Target, a helix-turn-helix conjugative transposon-like domain-containing protein from Paenibacillus: MEAEGTRNPEGISHQFVETVKKAQNGDKASMEDILSLFSVDIEYLSKFIMLPREEAIQTLKIELMNIVYQDL

Starting binder, an antibody Fv: VH: QVQLVQSGAEVKKPGASVKVSCKAFGYNFTYYFIHWVRQAPGQGLEWVGWIFPYRGSTRYAQKFQGRVTMTRDTSISTAYMELSRLRSDDTAVYYCARDIDIDDLYLIAYWGQGTMVTVSS VL: DIQMTQSPSSVSASVGDRVTIACQASQSISNNLNWYQQRPGKAPQLLIYKASTLQSGVPSRFSGSGSGTDFTLTINSLQPEDFATYYCQQSNNLPVTFGGGTKLEIK

Here is the predicted structure of the unmutated complex.
């Protein structure tokens, strides 16, 4: 969350869209930011996958990255 | 022990196509990017593109757009690079290589032995 | 695209010498700079990543430094097996780009 998280929902949305666009274009830091933003959700969802924990987390990271790299 | 084993040397005429294979051993093939990097004789390293074997998404260097196609067959853990409309300046050793980890993108760590492609008239 | 400029293109040196190789990025790449060693007829091998971290099995005579745009590889007390070509590579953004290489030759 940027420093102005409570002040401008459109500013937050614009920041997230810019981060996704950068990641789609191959920016490493932006992809890492996206993975970090969803890290709690990935951990939570991993508990519902019939795989060892590390493999489940890896699979969810891969799915998220695949979604981001998808041609739009 | 991560290992990438590539197909043998190819000799082609200008205008032809070449398809190089890269078989992966010792890890889960779908979890890591495969890069293709070429090196002309006596020259430096040039990135051609990558494939993410999980669903087959790709990115190509601008220079190769429209001439390169990267694919994979997950059932045999094999990645492929096909380069069409070959020219003499496509003569190079073509390497496949794997990223070190999904968490450290574009860090190329494990290399195949290389495939020499010679394009001559 | 991020251009990687490597210098010198070649170096003549003797066993026991200290050698430094420079790599400059056309824009900041933070510490996303990797070094490779390539011996004649062989594939490149990862030597240093994240500017200064040695890959497992790499001798301590190799070191890397820098951040942002300016990076160096230093080889202390050259050994016969160190005569090879060295490449820098940025991992900050696609497309992946390499420096032009530095050929280290025996004097």
């Amino acid at each position: 969350m940027e420093a102005e998280g409570t002040r401008n929902p459109e500013g937050i949305s614009h920041q997230f869209v810019e981060t996704v666009k950068k990641a789609q274009n191959g920016d490493k830091a932006s992809m890492e930011d996206i993975l970090s933003l969803f890290s709690v959700d990935i951990e939570y969802l991993s508990k519902f996958i019939m795989l060892p924990r590390e493999e489940a987390i890896q699979t969810l990271k891969i799915e998220l990255m695949n979604i981001v790299y998808q041609d739009l | 022990q991560v290992q990438l084993v590539q197909s043998g040397a190819e000799v082609k005429k200008p205008g032809a196509s070449v398809k190089v294979s890269c078989k992966a051993f010792g890890y889960n093939f779908t979890y890591y990017f495969i890069h293709w990097v070429r090196q002309a004789p006596g020259q430096g390293l040039e990135w051609v593109g990558w494939i993410f074997p999980y669903r087959g998404s790709t990115r190509y260097a601008q220079k190769f757009q429209g001439r390169v196609t990267m694919t994979r067959d997950t059932s045999i853990s094999t990645a492929y690079m096909e380069l069409s409309r070959l020219r003499s300046d496509d003569t190079a050793v073509y390497y496949c290589a794997r990223d070190i980890d999904i968490d450290d993108l574009y860090l190329i760590a494990y290399w195949g032995q290389g495939t020499m492609v010679t394009v001559s008239s | 695209d991020i251009q990687m400029t490597q210098s010198p293109s070649s170096v003549s040196a003797s066993v026991g010498d200290r050698v430094t190789i420079a790599c400059q990025a056309s824009q900041s790449i933070s510490n996303n700079l990797n070094w490779y060693q390539q011996r004649p007829g062989k594939a490149p091998q990862l030597l240093i990543y994240k500017a200064s971290t040695l890959q497992s099995g790499v001798p301590s005579r190799f070191s890397g430094s820098g951040s942002g745009t300016d990076f160096t590889l230093t080889i202390n007390s050259l050994q016969p097996e160190d005569f090879a070509t060295y490449y820098c590579q940025q991992s900050n953004n696609l497309p992946v780009t390499f420096g032009g290489g530095t050929k280290l030759e025996i004097k």

The site spans two largely helical stretches of the target, Gln24 to Leu35 and Gln58 to Asp71. The light chain meets the first around Gly26, Asp27 and Lys28. CDR-H1 and CDR-H2 lie mainly along the second, and CDR-H3 reaches both.

Binder residues carry H: or L: for the heavy or light chain, and target residues have no prefix. Numbering runs sequentially along each chain. Each candidate is made from, and compared with, the best design so far, called the template. All structures and binding changes are computed by a model, not measured.

## Candidate 1: H:Leu107Asp

H:Leu107Asp, in CDR-H3, is predicted to make a tighter binder than the starting template. The leucine has no stable contact with the target, whereas the aspartate forms a salt bridge with Lys28. H:Asp104 gives up its own bridge to that lysine, and L:Ser91 gains a hydrogen bond to it. Position 107 may therefore be the better place for a countercharge. The edit enters the template.

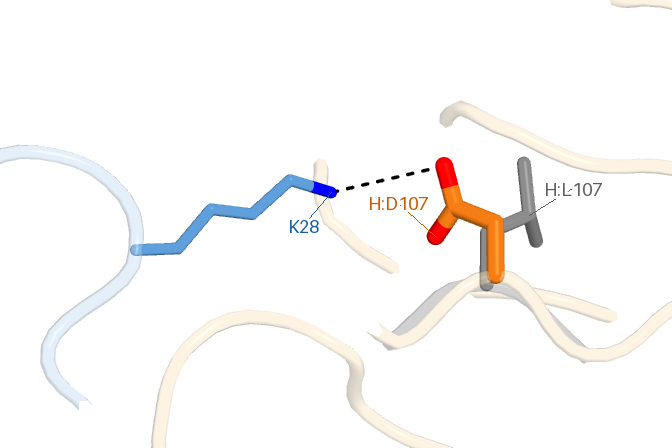
H:Leu107Asp beside Lys28, with the old side chain gray, the new one orange and the target blue. In every panel, a dashed line is a polar contact in that particular model; the description keeps to bonds found in a majority of the models.

## Candidate 2: H:Ser57Asn

In the model, H:Ser57Asn leaves the binder about as sticky as before. This CDR-H2 serine only grazes Asn66, Tyr69 and Gln70, while the longer asparagine hydrogen-bonds to Asn66. However, H:Arg59 loses its packing against Tyr69, as does H:Leu105 against Lys28, which may cancel the gain. The template is unchanged.

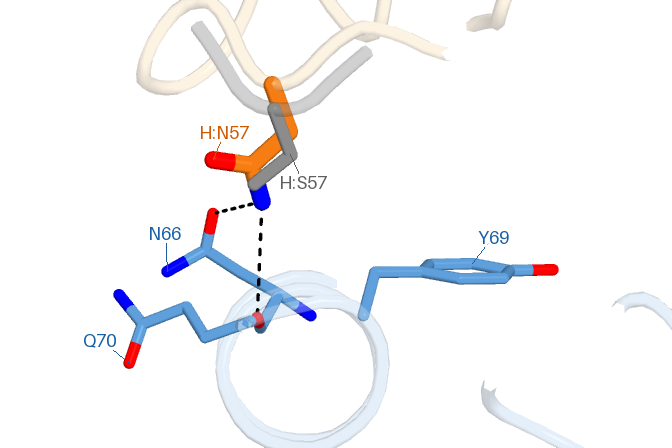
H:Ser57Asn with target Asn66, Tyr69 and Gln70.

## Candidate 3: H:Arg55Thr

For H:Arg55Thr, also in CDR-H2, the prediction is looser binding. Arginine pairs with Glu63 and rests against Asn66. The short, neutral threonine keeps only the Asn66 contact, and H:Phe52 comes away from Met65 and Asn66. The cost could lie in the lost salt bridge, the disturbed packing nearby, or both. Arginine stays.

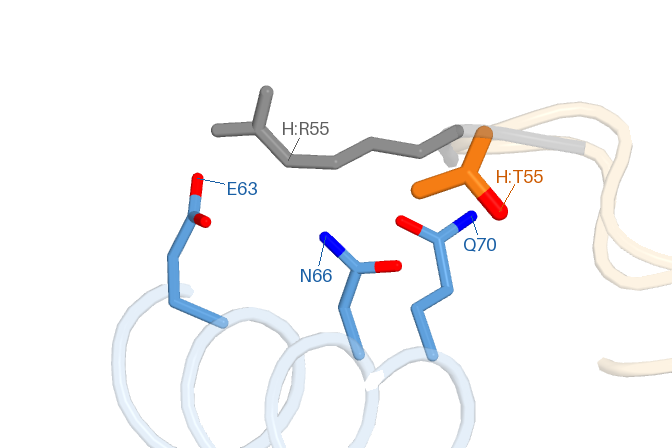
H:Arg55Thr with target Glu63, Asn66 and Gln70.

## Candidate 4: H:Tyr31Val

If the binder takes on H:Tyr31Val, its engagement is expected to be impaired. The CDR-H1 tyrosine hydrogen-bonds to Thr59 and lies against Ile62. Valine touches Gln58 and Thr59, but leaves Ile62 and has no polar group to offer. New contacts, including those of H:Asn28 with Glu55, apparently fail to repay this and the packing lost around Asn66 and Tyr69. The edit is dropped.

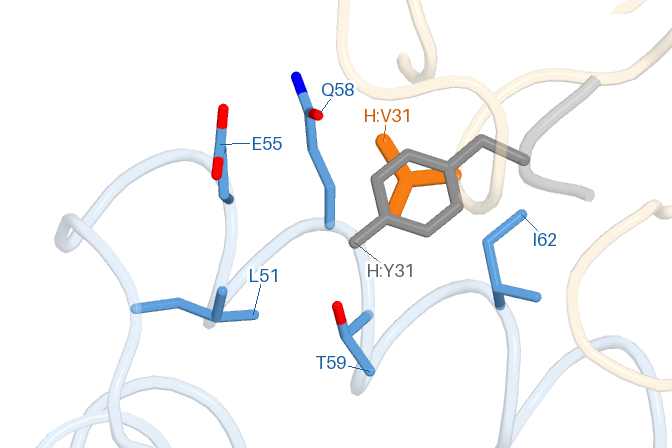
H:Tyr31Val with target Glu55, Gln58, Thr59 and Ile62.

## Candidate 5: H:Leu105Trp

H:Leu105Trp is predicted to make a much looser binder. In CDR-H3, the leucine sits against Lys28 and Met31, and its backbone hydrogen-bonds to Lys28. Tryptophan reaches further, to Leu35, Met65 and Tyr69, but the backbone bond disappears, as do the bonds from L:Asn32 and L:Ser91 to Lys28. Although H:Asp104 regains its salt bridge, the bulky ring seems to upset the polar network around the lysine. Leucine stays.

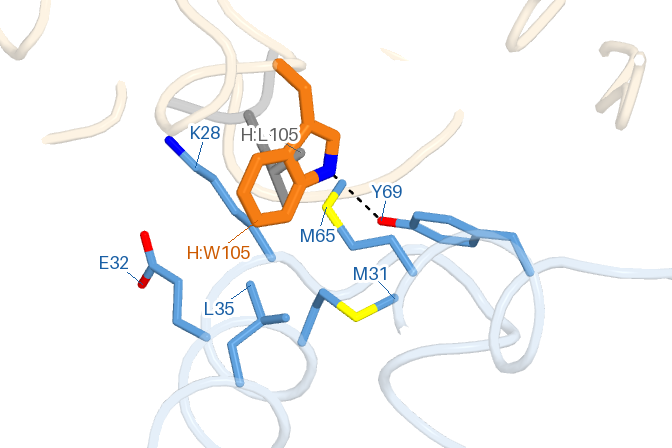
H:Leu105Trp with target Lys28, Met31, Leu35, Met65 and Tyr69.

## Candidate 6: H:Ile102Val

As modelled, H:Ile102Val renders the binder no more or less sticky. This CDR-H3 isoleucine lies on hydrophobic Ile62 and Met65. Valine, one carbon smaller, meets Gln58 instead, suggesting that a nonpolar side chain here can change partners at little cost. The template keeps isoleucine.

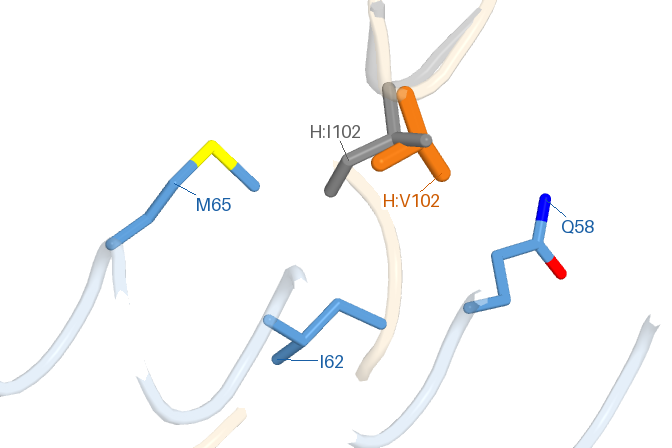
H:Ile102Val with target Gln58, Ile62 and Met65.

## Candidate 7: H:Ile102Asp and H:Leu105Met

For H:Ile102Asp together with H:Leu105Met, the prediction is far looser binding. The original residues cover Ile62 and Met65, and Lys28 and Met31, respectively. The edited binder cannot be placed reliably on the target, so its contacts are unknown. Burying a carboxylate against hydrophobic surface is generally costly, but neither edit is tested alone and the blame cannot be assigned. Both are dropped.

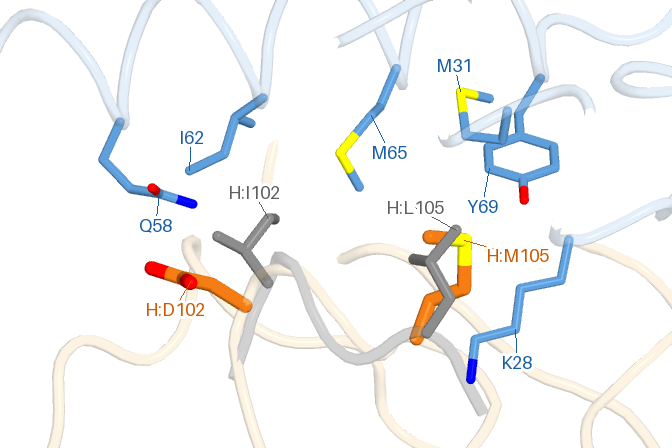
H:Ile102Asp and H:Leu105Met with target Lys28, Met31, Ile62 and Met65.

## Candidate 8: L:Ser91Asp

With L:Ser91Asp in CDR-L3, engagement is expected to be severely impaired. The serine's hydrogen bond to Lys28 becomes a salt bridge, which looks attractive in isolation. Yet H:Asp107 already pairs with that lysine, so another carboxylate may crowd like charges together. Elsewhere, H:Arg59 loses its hold on Tyr69 and H:Tyr54 leaves Asn66. Serine stays.

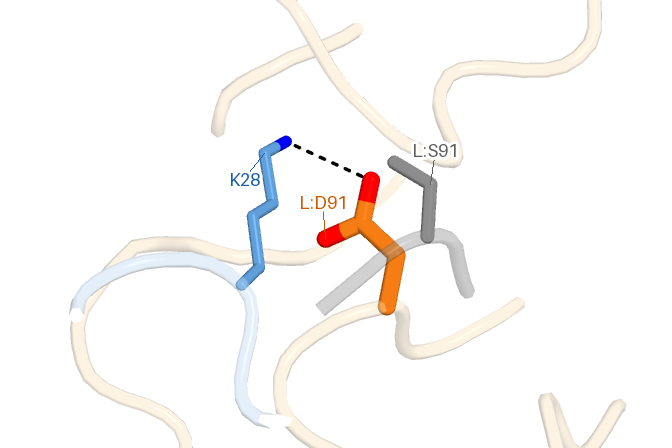
L:Ser91Asp with target Lys28.

## Candidate 9: H:Tyr31Asp and H:Arg55Lys

H:Tyr31Asp and H:Arg55Lys together are predicted to make a tighter binder. Aspartate trades the tyrosine's hydrogen bond to Thr59 for one to Gln58 and, unlike valine, stays against Ile62. Lysine keeps the Asn66 contact but not the salt bridge to Glu63, and H:Ser57 settles against Tyr69.

A design can thus improve without that bridge, so threonine's earlier result may reflect lost length or charge more generally. Neither edit can be credited separately, and both enter the template.

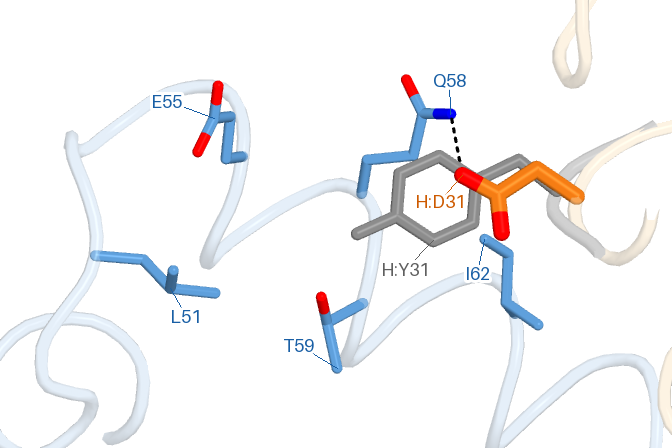
H:Tyr31Asp with target Glu55, Gln58, Thr59 and Ile62.

## Candidate 10: L:Asn92Ser

In the model, L:Asn92Ser leaves stickiness essentially unchanged. Either residue at this CDR-L3 position bonds to Lys28 backbone to backbone, which probably explains why the side chain matters little. H:Tyr106 loses its hydrogen bond to Tyr69 without evident cost. The template keeps asparagine.

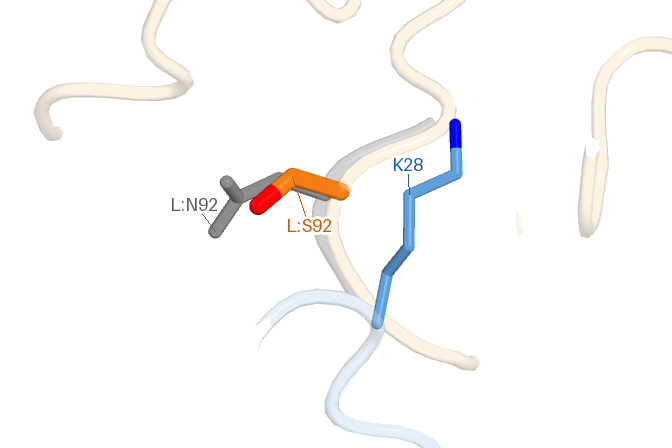
L:Asn92Ser with target Lys28.

## Candidate 11: H:Tyr106Gln

For H:Tyr106Gln, computed binding is much like the template's. The CDR-H3 tyrosine lies against Gly26 and Lys28 and hydrogen-bonds to Tyr69 and the Gly26 backbone. Glutamine merely brushes Gly26 and Lys28. The contacts do not explain why so much can be given up so cheaply. The edit is not kept.

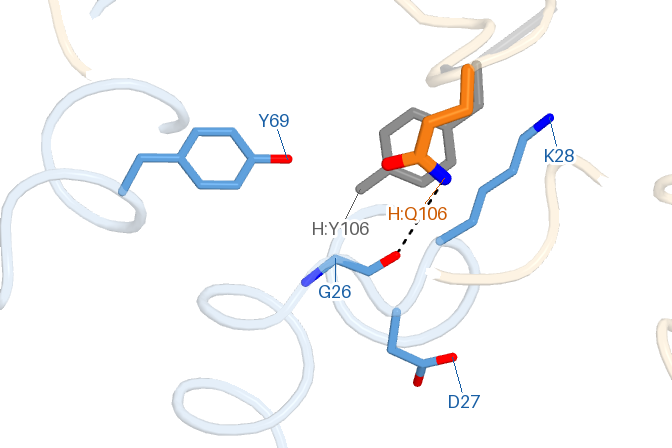
H:Tyr106Gln with target Gly26, Asp27, Lys28 and Tyr69.

## Candidate 12: H:Tyr106Trp

If the binder takes on H:Tyr106Trp, its engagement is expected to be enhanced. Tryptophan retains the hydrogen bond to the Gly26 backbone and replaces the tyrosine's other contacts with packing against Tyr69. Nearby, H:Ile102 shifts from Met65 to Lys61. The broad indole may supply aromatic packing that neither tyrosine nor glutamine achieves, which would fit their similar results. The edit enters the template.

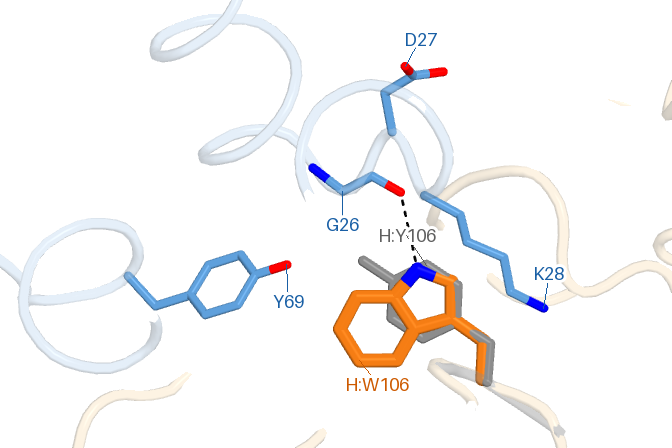
H:Tyr106Trp with target Gly26, Asp27, Lys28 and Tyr69.

## Candidate 13: L:Ser91Asp

On the updated template, L:Ser91Asp is predicted to make a looser binder. A salt bridge again replaces the hydrogen bond to Lys28. This time H:Trp106 loses its contacts with Gly26 and Tyr69, while H:Ile102 returns to Ile62 and Met65. A setback in both backgrounds supports the idea that extra negative charge fits poorly here. Serine stays.

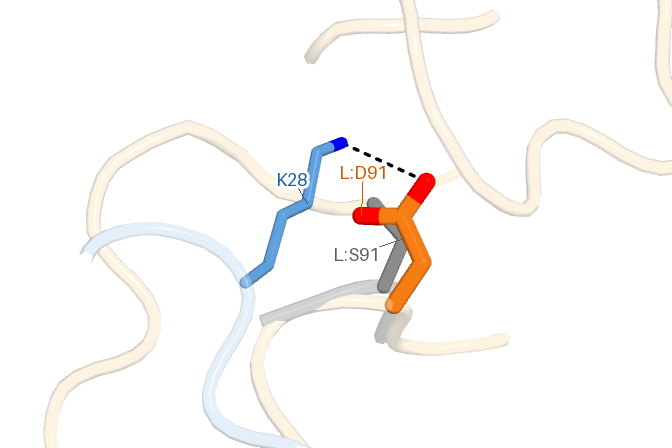
L:Ser91Asp beside target Lys28.

## Candidate 14: H:Ser57Asn

Modelled on this template, H:Ser57Asn renders the binder neither more nor less sticky. Serine skims Tyr69, Gln70 and Asp71, whereas asparagine hydrogen-bonds to Asn66 and leans on Tyr69. Nothing is lost elsewhere, so perhaps the new bond only replaces one that the amide would make with water. The edit is not kept.

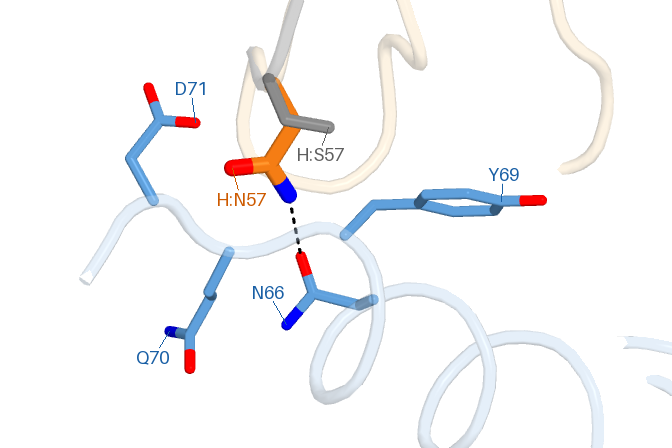
H:Ser57Asn with target Asn66, Tyr69, Gln70 and Asp71.

## Candidate 15: H:Trp106Tyr and L:Ser91Tyr

For H:Trp106Tyr combined with L:Ser91Tyr, the prediction is much looser binding. H:Tyr106 touches Gly26 and Lys28 and hydrogen-bonds to Tyr69, but lacks the tryptophan's bond to Gly26. L:Tyr91 presses against Lys28 where serine hydrogen-bonded to it. The lysine loses its bonds to H:Asp107 and the H:Leu105 backbone and pairs with H:Asp104, which now sits near the like-charged Glu32.

The ring at L:91 plausibly crowds the lysine, but the pair also undoes an earlier gain, so the loss cannot be pinned on that ring alone. Both edits are dropped.

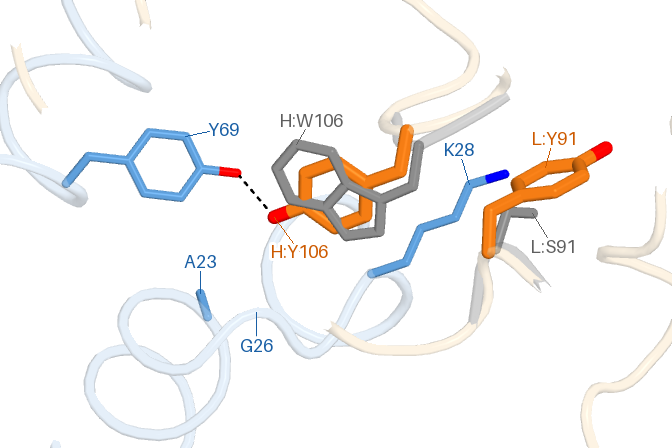
H:Trp106Tyr and L:Ser91Tyr with target Ala23, Gly26, Lys28 and Tyr69.

## Candidate 16: L:Leu94Ile

With L:Leu94Ile, engagement is expected to be preserved. The CDR-L3 leucine rests on Gly26 and shares a backbone hydrogen bond with it. Isoleucine loses the bond but touches Asn25 as well, and H:Ile102 regains Ile62 and Met65. These changes appear to balance, and the template keeps leucine.

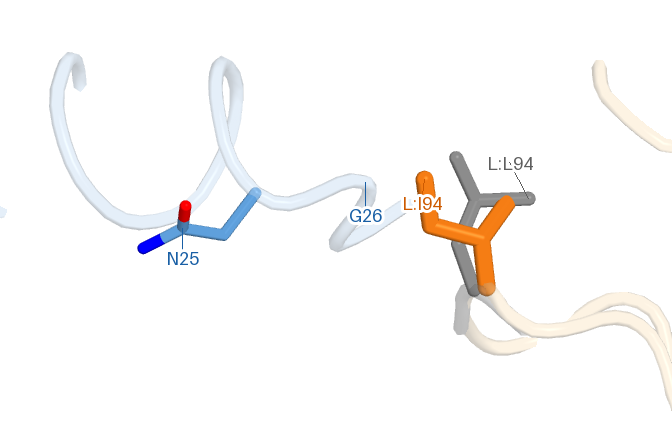
L:Leu94Ile with target Asn25 and Gly26.

## The resulting design

The best design is candidate 12: VH: QVQLVQSGAEVKKPGASVKVSCKAFGYNFTDYFIHWVRQAPGQGLEWVGWIFPYKGSTRYAQKFQGRVTMTRDTSISTAYMELSRLRSDDTAVYYCARDIDIDDLWDIAYWGQGTMVTVSS VL: DIQMTQSPSSVSASVGDRVTIACQASQSISNNLNWYQQRPGKAPQLLIYKASTLQSGVPSRFSGSGSGTDFTLTINSLQPEDFATYYCQQSNNLPVTFGGGTKLEIK

It carries H:Tyr31Asp, H:Arg55Lys, H:Tyr106Trp and H:Leu107Asp. Its interface is modelled with confidence, and it is predicted to bind far better than the starting antibody.

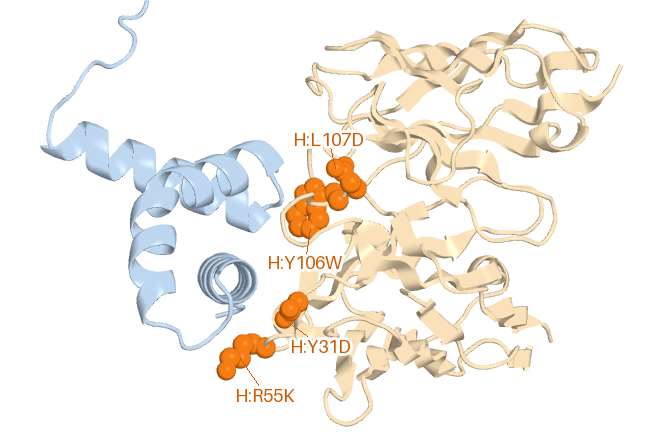
The whole final complex, with the target pale blue, the binder pale orange and the side chains that differ from the start as orange spheres.

## What this target wants

The predictions favor a closely fitted polar setting for Lys28: aspartate at H:107, hydrogen bonds from L:Asn32 and a small, neutral L:Ser91, and leucine at H:105 against neighboring Met31. Backbone bonds from L:92 and L:94 hold the stretch from Gly26 to Lys28, and both positions tolerate the conservative edits tried.

Along the other stretch, they favor aromatic packing, with H:Phe33, H:Trp50 and tryptophan at H:106 around Tyr69, and H:Phe52 and H:Tyr54 over Ile62 and Asn66. Salt bridges join H:Asp103 to Lys61 and H:Arg59 to Asp71. H:31 seems to want a side chain that hydrogen-bonds while touching Ile62, and H:55 a long, positive one, though aspartate and lysine are supported only as a pair. Isoleucine or valine serves at H:102, and asparagine offers no advantage at H:57.

The predictions disfavor aspartate at L:91, tryptophan at H:105, valine at H:31 and threonine at H:55. Aspartate at H:102 and tyrosine at L:91 are suspect, but appear only in paired edits. Above all, they argue against adding a contact at the expense of those already surrounding Lys28 and Tyr69.